# Reshaping a nanobody against a DUF3703 protein

The nanobody covers a helix near the C-terminus of its target, a DUF3703 domain-containing protein from Alphaproteobacteria, along with neighbouring loops that mix aromatic, aliphatic and charged side chains.

Target sequence: MGREIISAALAQEYRLHAEALQAGDIPSAWNHLERAHILAQAWLVPHIVSHGKMLAFAVAQRDWREAAGQILRLVLAPLGNLTGRLPFGNTGRSIVNAFAPMDIPPDLAVILTRGDE

Starting nanobody: QVQLVESGGALVQPGGSLRLSCAASGRTFSRLAMRWYRQAPGKEREWVAYIFPGNGQTLYEDSVKGRFTISRDDARNTVYLQMNSLKPEDTAVYYCAAGERGIFPPRKYWGQGTQVTVSS

The predicted pose of the binder on its target:
């Protein structure tokens, strides 16, 4: 039940990412990937997919610092899921400490509480 | 492997205040999202408040916003629910709950509950 709510929200964020990219709105395109990471963190496969999408986008933008950071996070993500070290609200971006909890956007916080049910 | 024990339930008059405590045992308290639920007689259990680990961000059910405050003390492995301006409608058994995140299946832990009665 809670996984279905998270999966629907996740799909919407990826759809909005694609729409922002089509519009050339790079900041919004990143914002939706960041939101997707916050939603996906608790589940191993969605968590890995989220970092994969960030890596692909970073490569497309020729942002090699971000790309290198995403490669590191792809290695770390399975360990985070196995150990439960998954900082709430973390955007998943390279510039952010991989272990730092961050404020969760209010609409995502509501979705996350429902996914915990 | 988390055990939760609620305490602090009592009989109070309308308009009164009460503080509930939930002591957690286990090594992972600082990574747990902690929450309070309540179940009034003849009603289904309902969510009351939620506190995220780390930055301590909180969420509240609309009927308790401004009156109830959830907080956590990671050093004492304890979560609190401060209840002010209590109403007869707040009469319920209050449950502490914890959720672990990680690889599935997700683990949820429940306390046994503490009775709060608001009556003149």
């Amino acid at each position: 039940m809670g996984r279905e709510i998270i999966s629907a929200a996740l799909a919407q964020e990826y759809r909005l990412h694609a729409e922002a990219l089509q519009a050339g709105d790079i900041p919004s395109a990143w914002n939706h990937l960041e939101r997707a990471h916050i939603l996906a963190q608790a589940w191993l496969v969605p968590h890995i997919v989220s970092h994969g999408k960030m890596l692909a986008f970073a490569v497309a933008q020729r942002d090699w610092r971000e790309a290198a950071g995403q490669i590191l996070r792809l290695v770390l993500a399975p360990l985070g899921n196995l150990t439960g070290r998954l900082p709430f609200g973390n955007t998943g971006r390279s510039i952010v400490n991989a272990f730092a909890p961050m404020d969760i956007p209010p609409d995502l916080a509501v979705i996350l509480t429902r996914g915990d049910e | 492997q988390v055990q939760l024990v609620e305490s602090g339930g009592a009989l109070v008059q309308p308009g009164g205040s009460l503080r509930l405590s939930c002591a957690a045992s286990g090594r992972t308290f600082s990574r747990l999202a902690m929450r309070w639920y309540r179940q009034a007689p003849g009603k289904e259990r309902e969510w009351v408040a939620y506190i995220f680990p780390g930055n301590g961000q909180t969420l509240y059910e609309d009927s308790v916003k401004g009156r109830f405050t959830i907080s956590r003390d990671d050093a004492r492995n304890t979560v609190y629910l401060q209840m002010n301006s209590l109403k007869p409608e707040d009469t319920a058994v209050y449950y502490c709950a914890a959720g672990e995140r990680g690889i599935f299946p997700p683990r949820k832990y429940w306390g046994q509950g503490t009775q709060v009665t608001v009556s003149s």

Every structure and verdict here reflects how a prediction model sees the interface, and none comes from an experiment. Each variant is built on and compared with the template, the best design so far. Numbering runs sequentially along each chain, without an antibody scheme, and residues belong to the nanobody unless marked as the target's.

## 1. Arg31Asn + Gly102Leu

Arg31 in CDR1 lies against target Arg85 despite their like charges, while Gly102 in CDR3 grazes target Ala42, Asn81 and Leu86. The modelled interface deteriorates. No reliable pose emerges, so contacts cannot show which substitution is responsible.

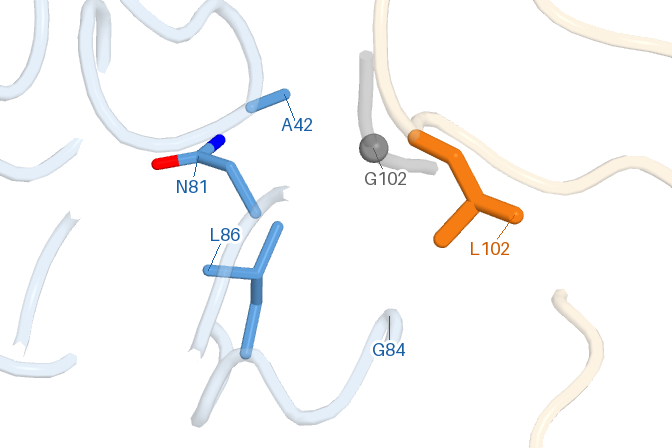
Gly102Leu is shown with the old residue in gray, the new in orange, and target Ala42, Asn81, Gly84 and Leu86 in blue. Each close-up shows one of several predicted models, with close polar atoms joined by dashes; the text goes by what most predictions agree on, which may be fewer bonds.

## 2. Pro53Ile + Leu59Tyr + Ile103Trp

In CDR2, Pro53 rests on target Phe88 and Leu59 on target Ala109 and Thr113; in CDR3, Ile103 meets target Leu82. With these substitutions the modelled interface worsens, and the nanobody's placement becomes uncertain. The larger side chains may crowd existing contacts.

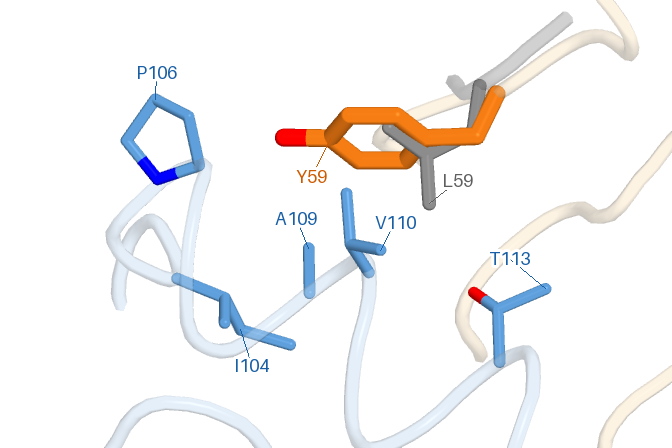
Leu59Tyr appears beside target Ala109, Val110 and Thr113.

## 3. Asn55Thr

Asn55 in CDR2 hydrogen-bonds to target Asp103 and the backbone of target Met102. The modelled interface improves, and this variant becomes the template.

Thr55 keeps the bond to target Asp103 and packs against target Pro101, Met102 and Asp103. Elsewhere, Arg101 gains a hydrogen bond to the backbone of target Leu86. Threonine probably suits position 55 because it offers both a hydroxyl for bonding and a methyl for packing.

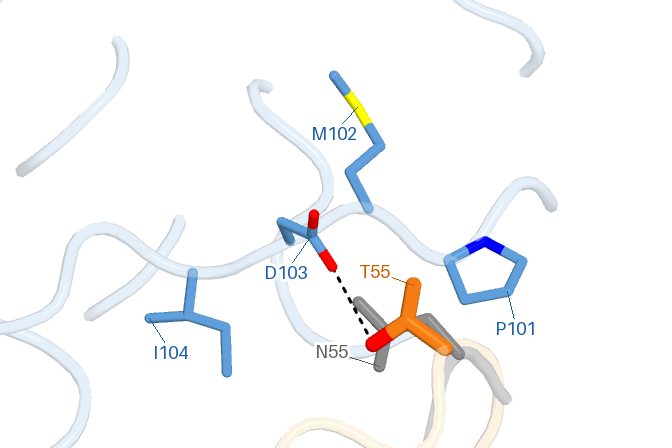
Asn55Thr is drawn with target Pro101, Met102, Asp103 and Ile104.

## 4. Pro53Trp + Ile103Met

Pro53 contacts target Phe88. Ile103 now lies against target Leu44, Asn81 and Leu82, bonding backbone to backbone with that asparagine. The modelled interface deteriorates sharply, leaving no dependable pose. Both replacements of Pro53 have fared poorly, though neither acts alone.

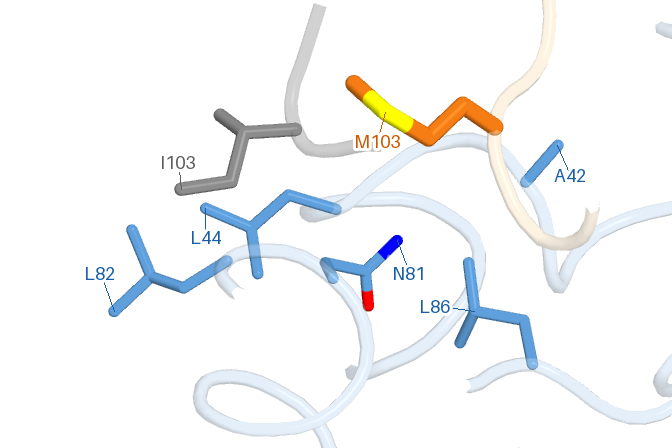
Ile103Met is overlaid on the earlier pose, near target Leu44, Asn81 and Leu82.

## 5. Arg101Pro + Ile103Gly + Phe104Gly

Arg101 touches target Ala42 and Phe88 and hydrogen-bonds to target Gln41 and the backbone of target Leu86. Ile103 sits on target Leu44, Asn81 and Leu82, while Phe104 has no consistent partner. The modelled interface improves, and all three substitutions enter the template.

The nanobody shifts, with Pro101 on target Phe88 and Phe52 leaving that ring. The Gly102 backbone now bonds to target Trp43 and Asp116, and the Gly103 backbone to target Asp116; Gly104 makes only faint contact. Shedding side chains plausibly lets the CDR3 main chain approach closely enough to bond.

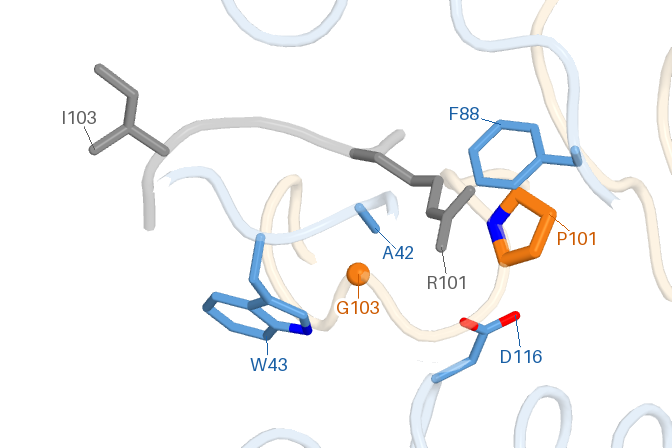
Arg101Pro + Ile103Gly is shown by target Ala42, Trp43, Phe88 and Asp116, with the old binder laid onto the new pose.

## 6. Arg31Asn + Thr55Gly

Arg31 still leans on target Arg85, and Thr55 contacts target Pro101 and Met102 while bonding to target Asp103. Here the modelled interface deteriorates. Asn31 bonds to the backbone of target Gly84 and Leu59 gains contact with target Thr113, but Gly55 has no lasting partner. Losing threonine's contacts likely outweighs the gains.

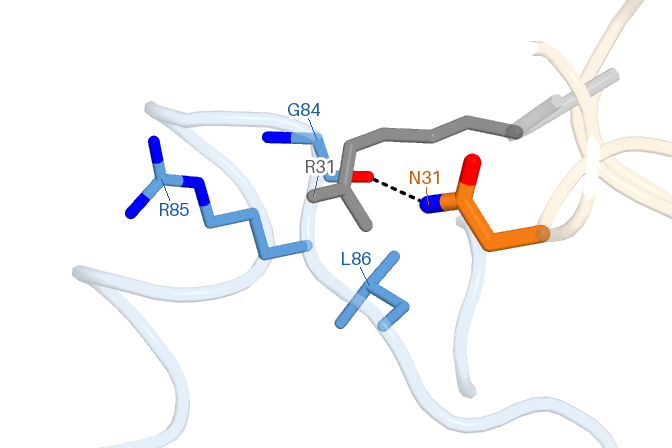
Arg31Asn is seen with target Gly84, Arg85 and Leu86.

## 7. Gly102Asn + Gly104Tyr

The Gly102 backbone bonds to target Trp43, Leu112 and Asp116, while Gly104 skims target Trp43, Gly115 and Asp116. A large deterioration of the modelled interface follows, with no trustworthy pose. Side chains may obstruct the loop's close approach.

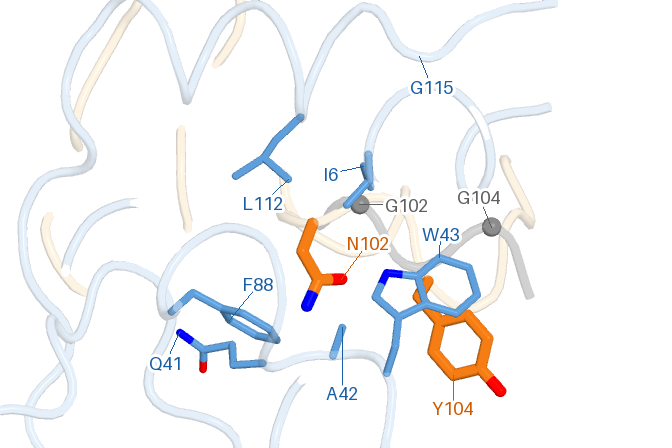
Gly102Asn + Gly104Tyr appears among target Ala42, Trp43, Phe88, Leu112 and Gly115.

## 8. Gly54Ala + Pro105Glu

Gly54 in CDR2 brushes target Pro101, and Pro105 in CDR3 makes no stable contact. The modelled interface deteriorates. Ala54 packs against target Pro101 and Glu105 against target Glu117, but Thr55 loses its bond to target Asp103. That loss, or the meeting of negative charges, could outweigh the added packing.

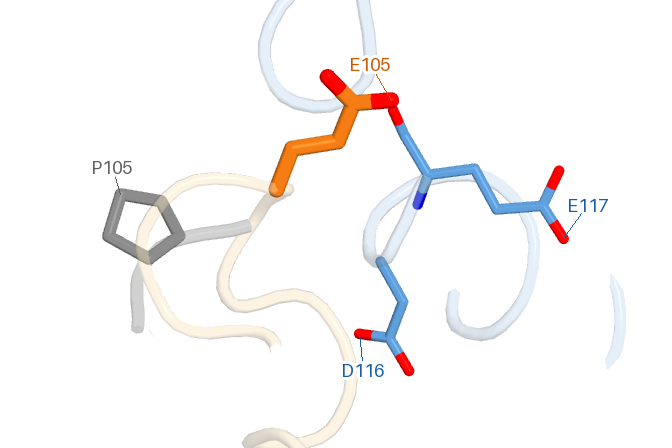
Pro105Glu is drawn with target Asp116 and Glu117, the old binder superimposed on the new pose.

## 9. Gly54Glu

Gly54, in light contact with target Pro101, now changes alone. The modelled interface deteriorates severely, and no clear placement is found. Since the alanine variant also fares worse, this turn may need glycine's small size or backbone freedom.

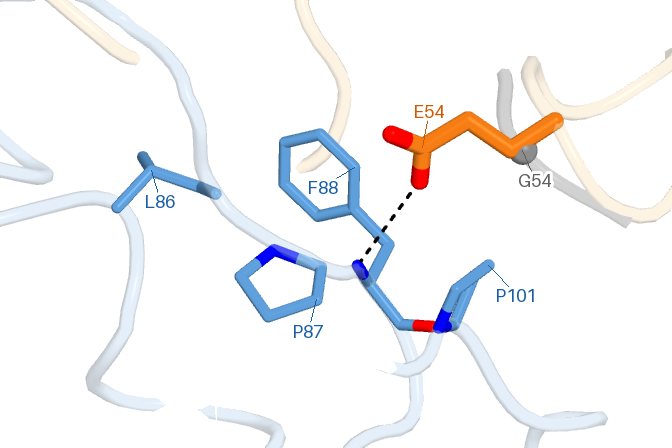
Gly54Glu is shown near target Leu86, Pro87, Phe88 and Pro101.

## 10. Pro101Arg + Lys108His

Pro101 rests on target Phe88, while Lys108 in CDR3 touches target Asp116 and bonds to its backbone. The result is a poorer modelled interface.

His108 preserves lysine's contacts, and Arg101 reaches target Ala42 and Phe88. The pose moves, however, and despite new contacts elsewhere, Gly102 loses its bonds to target Trp43 and Asp116. Proline may help hold CDR3 in its bonding shape, although the paired change prevents firm attribution.

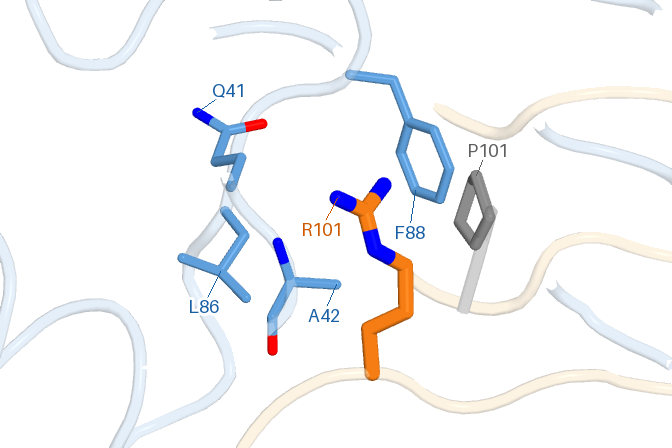
Pro101Arg appears with target Gln41, Ala42, Leu86 and Phe88, the old binder placed on the new pose.

## 11. Thr55Leu

Thr55 lies against target Pro101 and Met102 and bonds to target Asp103. With leucine, the modelled interface deteriorates. Leu55 touches target Met102 and Asp103, but its side chain cannot hydrogen-bond, suggesting that packing alone is not enough here.

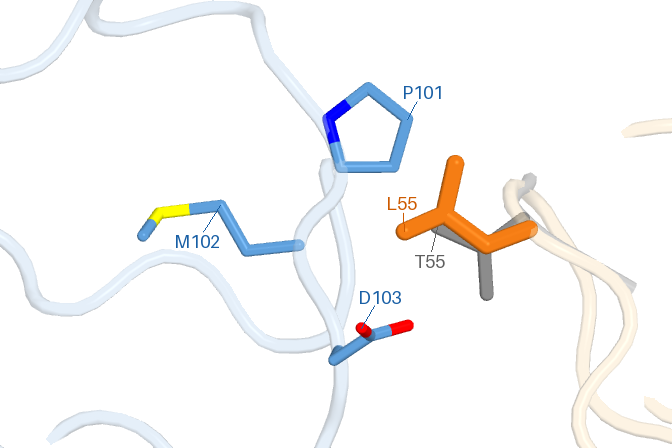
Thr55Leu is seen beside target Pro101, Met102 and Asp103.

## 12. Gly102Lys

Gly102 bonds through its backbone to target Trp43, Leu112 and Asp116. The modelled interface deteriorates greatly. Lys102 merely grazes target Ala42, and Gly103 also loses its bond to target Asp116. No salt bridge to that aspartate compensates, so a close backbone fit seems to matter more than complementary charge.

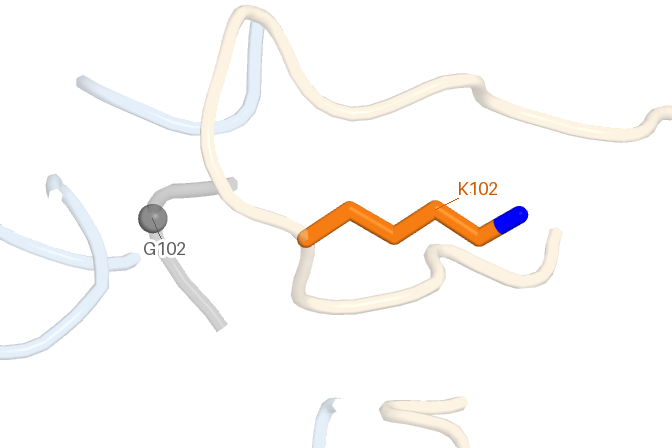
Gly102Lys is shown with the old binder laid onto the new pose and no target residue near enough to draw.

## 13. Gly103Phe

The Gly103 backbone bonds to target Asp116. Adding the ring makes the modelled interface worse. Phe103 packs against target Leu44, Asn81 and Leu82 and forms a backbone bond with target Leu44, while Gly102 lets go of target Trp43 and Asp116. The hydrophobic patch apparently draws CDR3 away from more valuable partners.

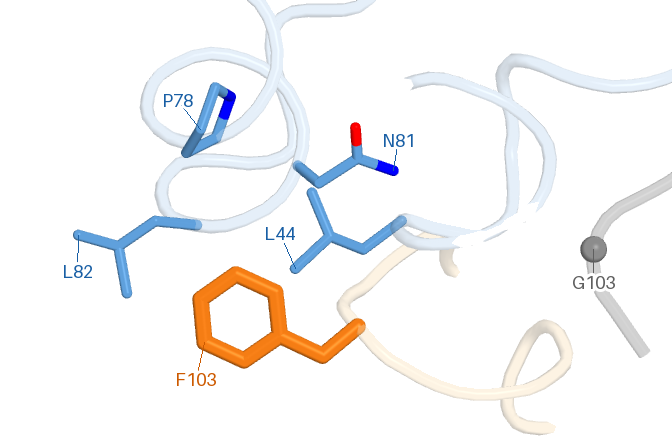
Gly103Phe is drawn by target Leu44, Pro78, Asn81 and Leu82, the old binder overlaid on the new pose.

## 14. Pro101Ala + Gly102Ser

Pro101 contacts target Phe88, and Gly102 bonds to target Trp43, Leu112 and Asp116. The modelled interface suffers a steep deterioration. Ala101 still reaches target Phe88, but Ser102 only brushes target Ala42 and Asn81. Target Asp116 loses its bond with Gly103 and its packing with Tyr50. Even serine may be too large at 102, though removing proline could contribute.

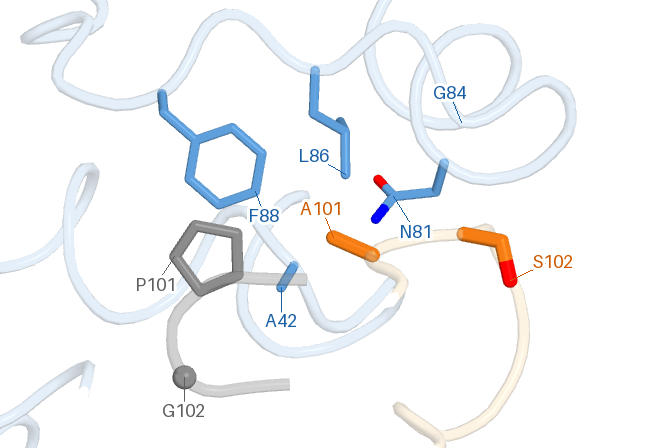
Pro101Ala + Gly102Ser appears near target Ala42, Asn81 and Phe88, the old binder set onto the new pose.

## 15. Arg31Asn + Gly56Ser

Arg31 presses against the positively charged target Arg85, while Gly56 in CDR2 has no regular contact. The modelled interface improves, and the template takes both substitutions.

Asn31 lightly touches target Gly84, Arg85 and Phe88, Ser56 finds no steady partner, and framework Tyr37 gains a bond to the backbone of target Asp116. Relief of charge repulsion is plausible, perhaps masked by the accompanying substitutions in variants 1 and 6. Neither change is tested alone, so an indirect effect of Ser56 remains possible.

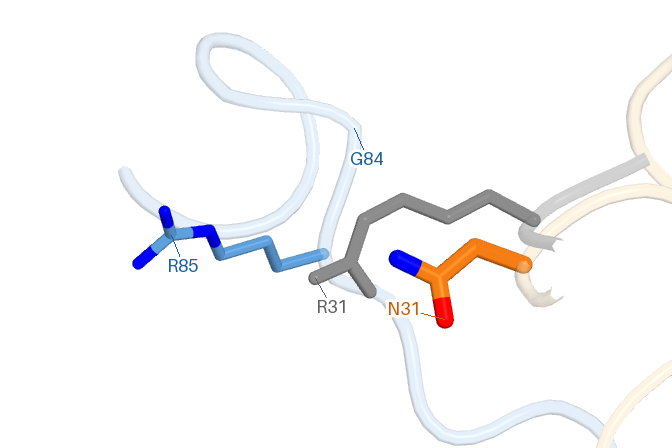
Arg31Asn is shown beside target Gly84 and Arg85.

## 16. Asn31Ser + Phe52Leu

Asn31 skims target Gly84, Arg85 and Phe88, whereas Phe52 in CDR2 nestles against target Ile104, Ala109 and Leu112. This pair leaves the modelled interface far worse, without a credible pose. Leucine may cover that hydrophobic surface less well, but Ser31 cannot be excluded as a cause.

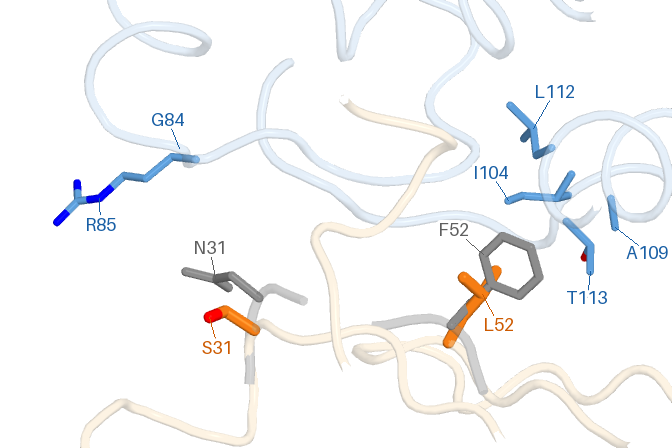
Asn31Ser + Phe52Leu is drawn with target Gly84, Arg85, Ile104, Ala109 and Leu112.

## 17. Gly103Ile + Gly104Phe

Both glycines now bond through their backbones to target Asp116, and these substitutions restore the starting residues. The modelled interface deteriorates. In a shifted pose, Ile103 returns to target Leu44, Asn81 and Leu82, Phe104 scarcely meets target Ala42 and Trp43, and Tyr37 loses its bond to target Asp116. As in variant 13, side-chain packing seems a poor trade for the backbone bonds.

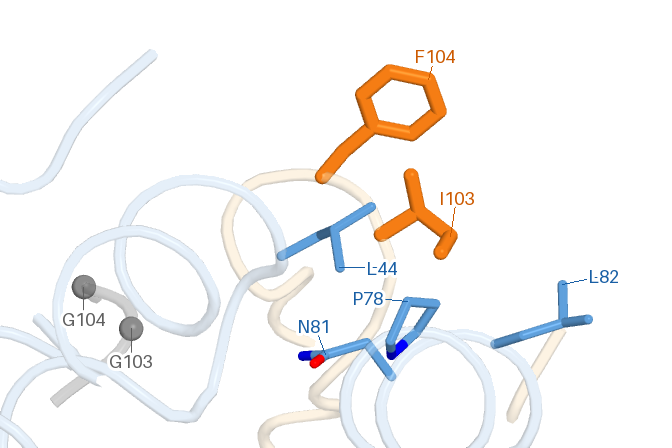
Gly103Ile + Gly104Phe is seen near target Leu44, Pro78, Asn81 and Leu82, the old binder laid onto the new pose.

## What this target wants from a binder

The best design is variant 15, carrying Arg31Asn + Asn55Thr + Gly56Ser + Arg101Pro + Ile103Gly + Phe104Gly. Its modelled interface is far better than the starting one and is predicted with moderate confidence.

Final nanobody: QVQLVESGGALVQPGGSLRLSCAASGRTFSNLAMRWYRQAPGKEREWVAYIFPGTSQTLYEDSVKGRFTISRDDARNTVYLQMNSLKPEDTAVYYCAAGEPGGGPPRKYWGQGTQVTVSS

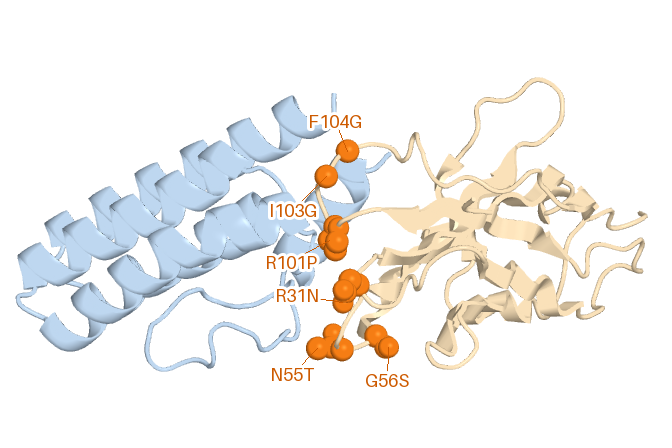
The whole final complex shows the target in pale blue, the binder in pale orange, and side chains that differ from the start as orange spheres.

The predictions favor an interface organized around target Asp116. Arg35 forms a salt bridge with it, while Tyr37, Tyr50 and the backbones of Gly102, Gly103 and Gly104 supply hydrogen bonds. Hydrophobic side chains surround this polar centre: Trp47, Phe52 and Leu59 cover the target helix, and Pro53 and Pro101 meet target Phe88. Several of these positions, including 35, 37, 47 and 50, are never varied, so their importance is inferred from contacts alone.

Position 55 does best with a small polar side chain that both packs and bonds to target Asp103, and a neutral residue at 31 may suit the neighbourhood of target Arg85. The predictions disfavor side chains at 54 and especially 102, and bulky hydrophobic residues at 103. They also suggest, less firmly, keeping Phe52 and the prolines at 53 and 101. Above all, they favor a glycine-rich CDR3 whose backbone can lie close to target Trp43 and Asp116.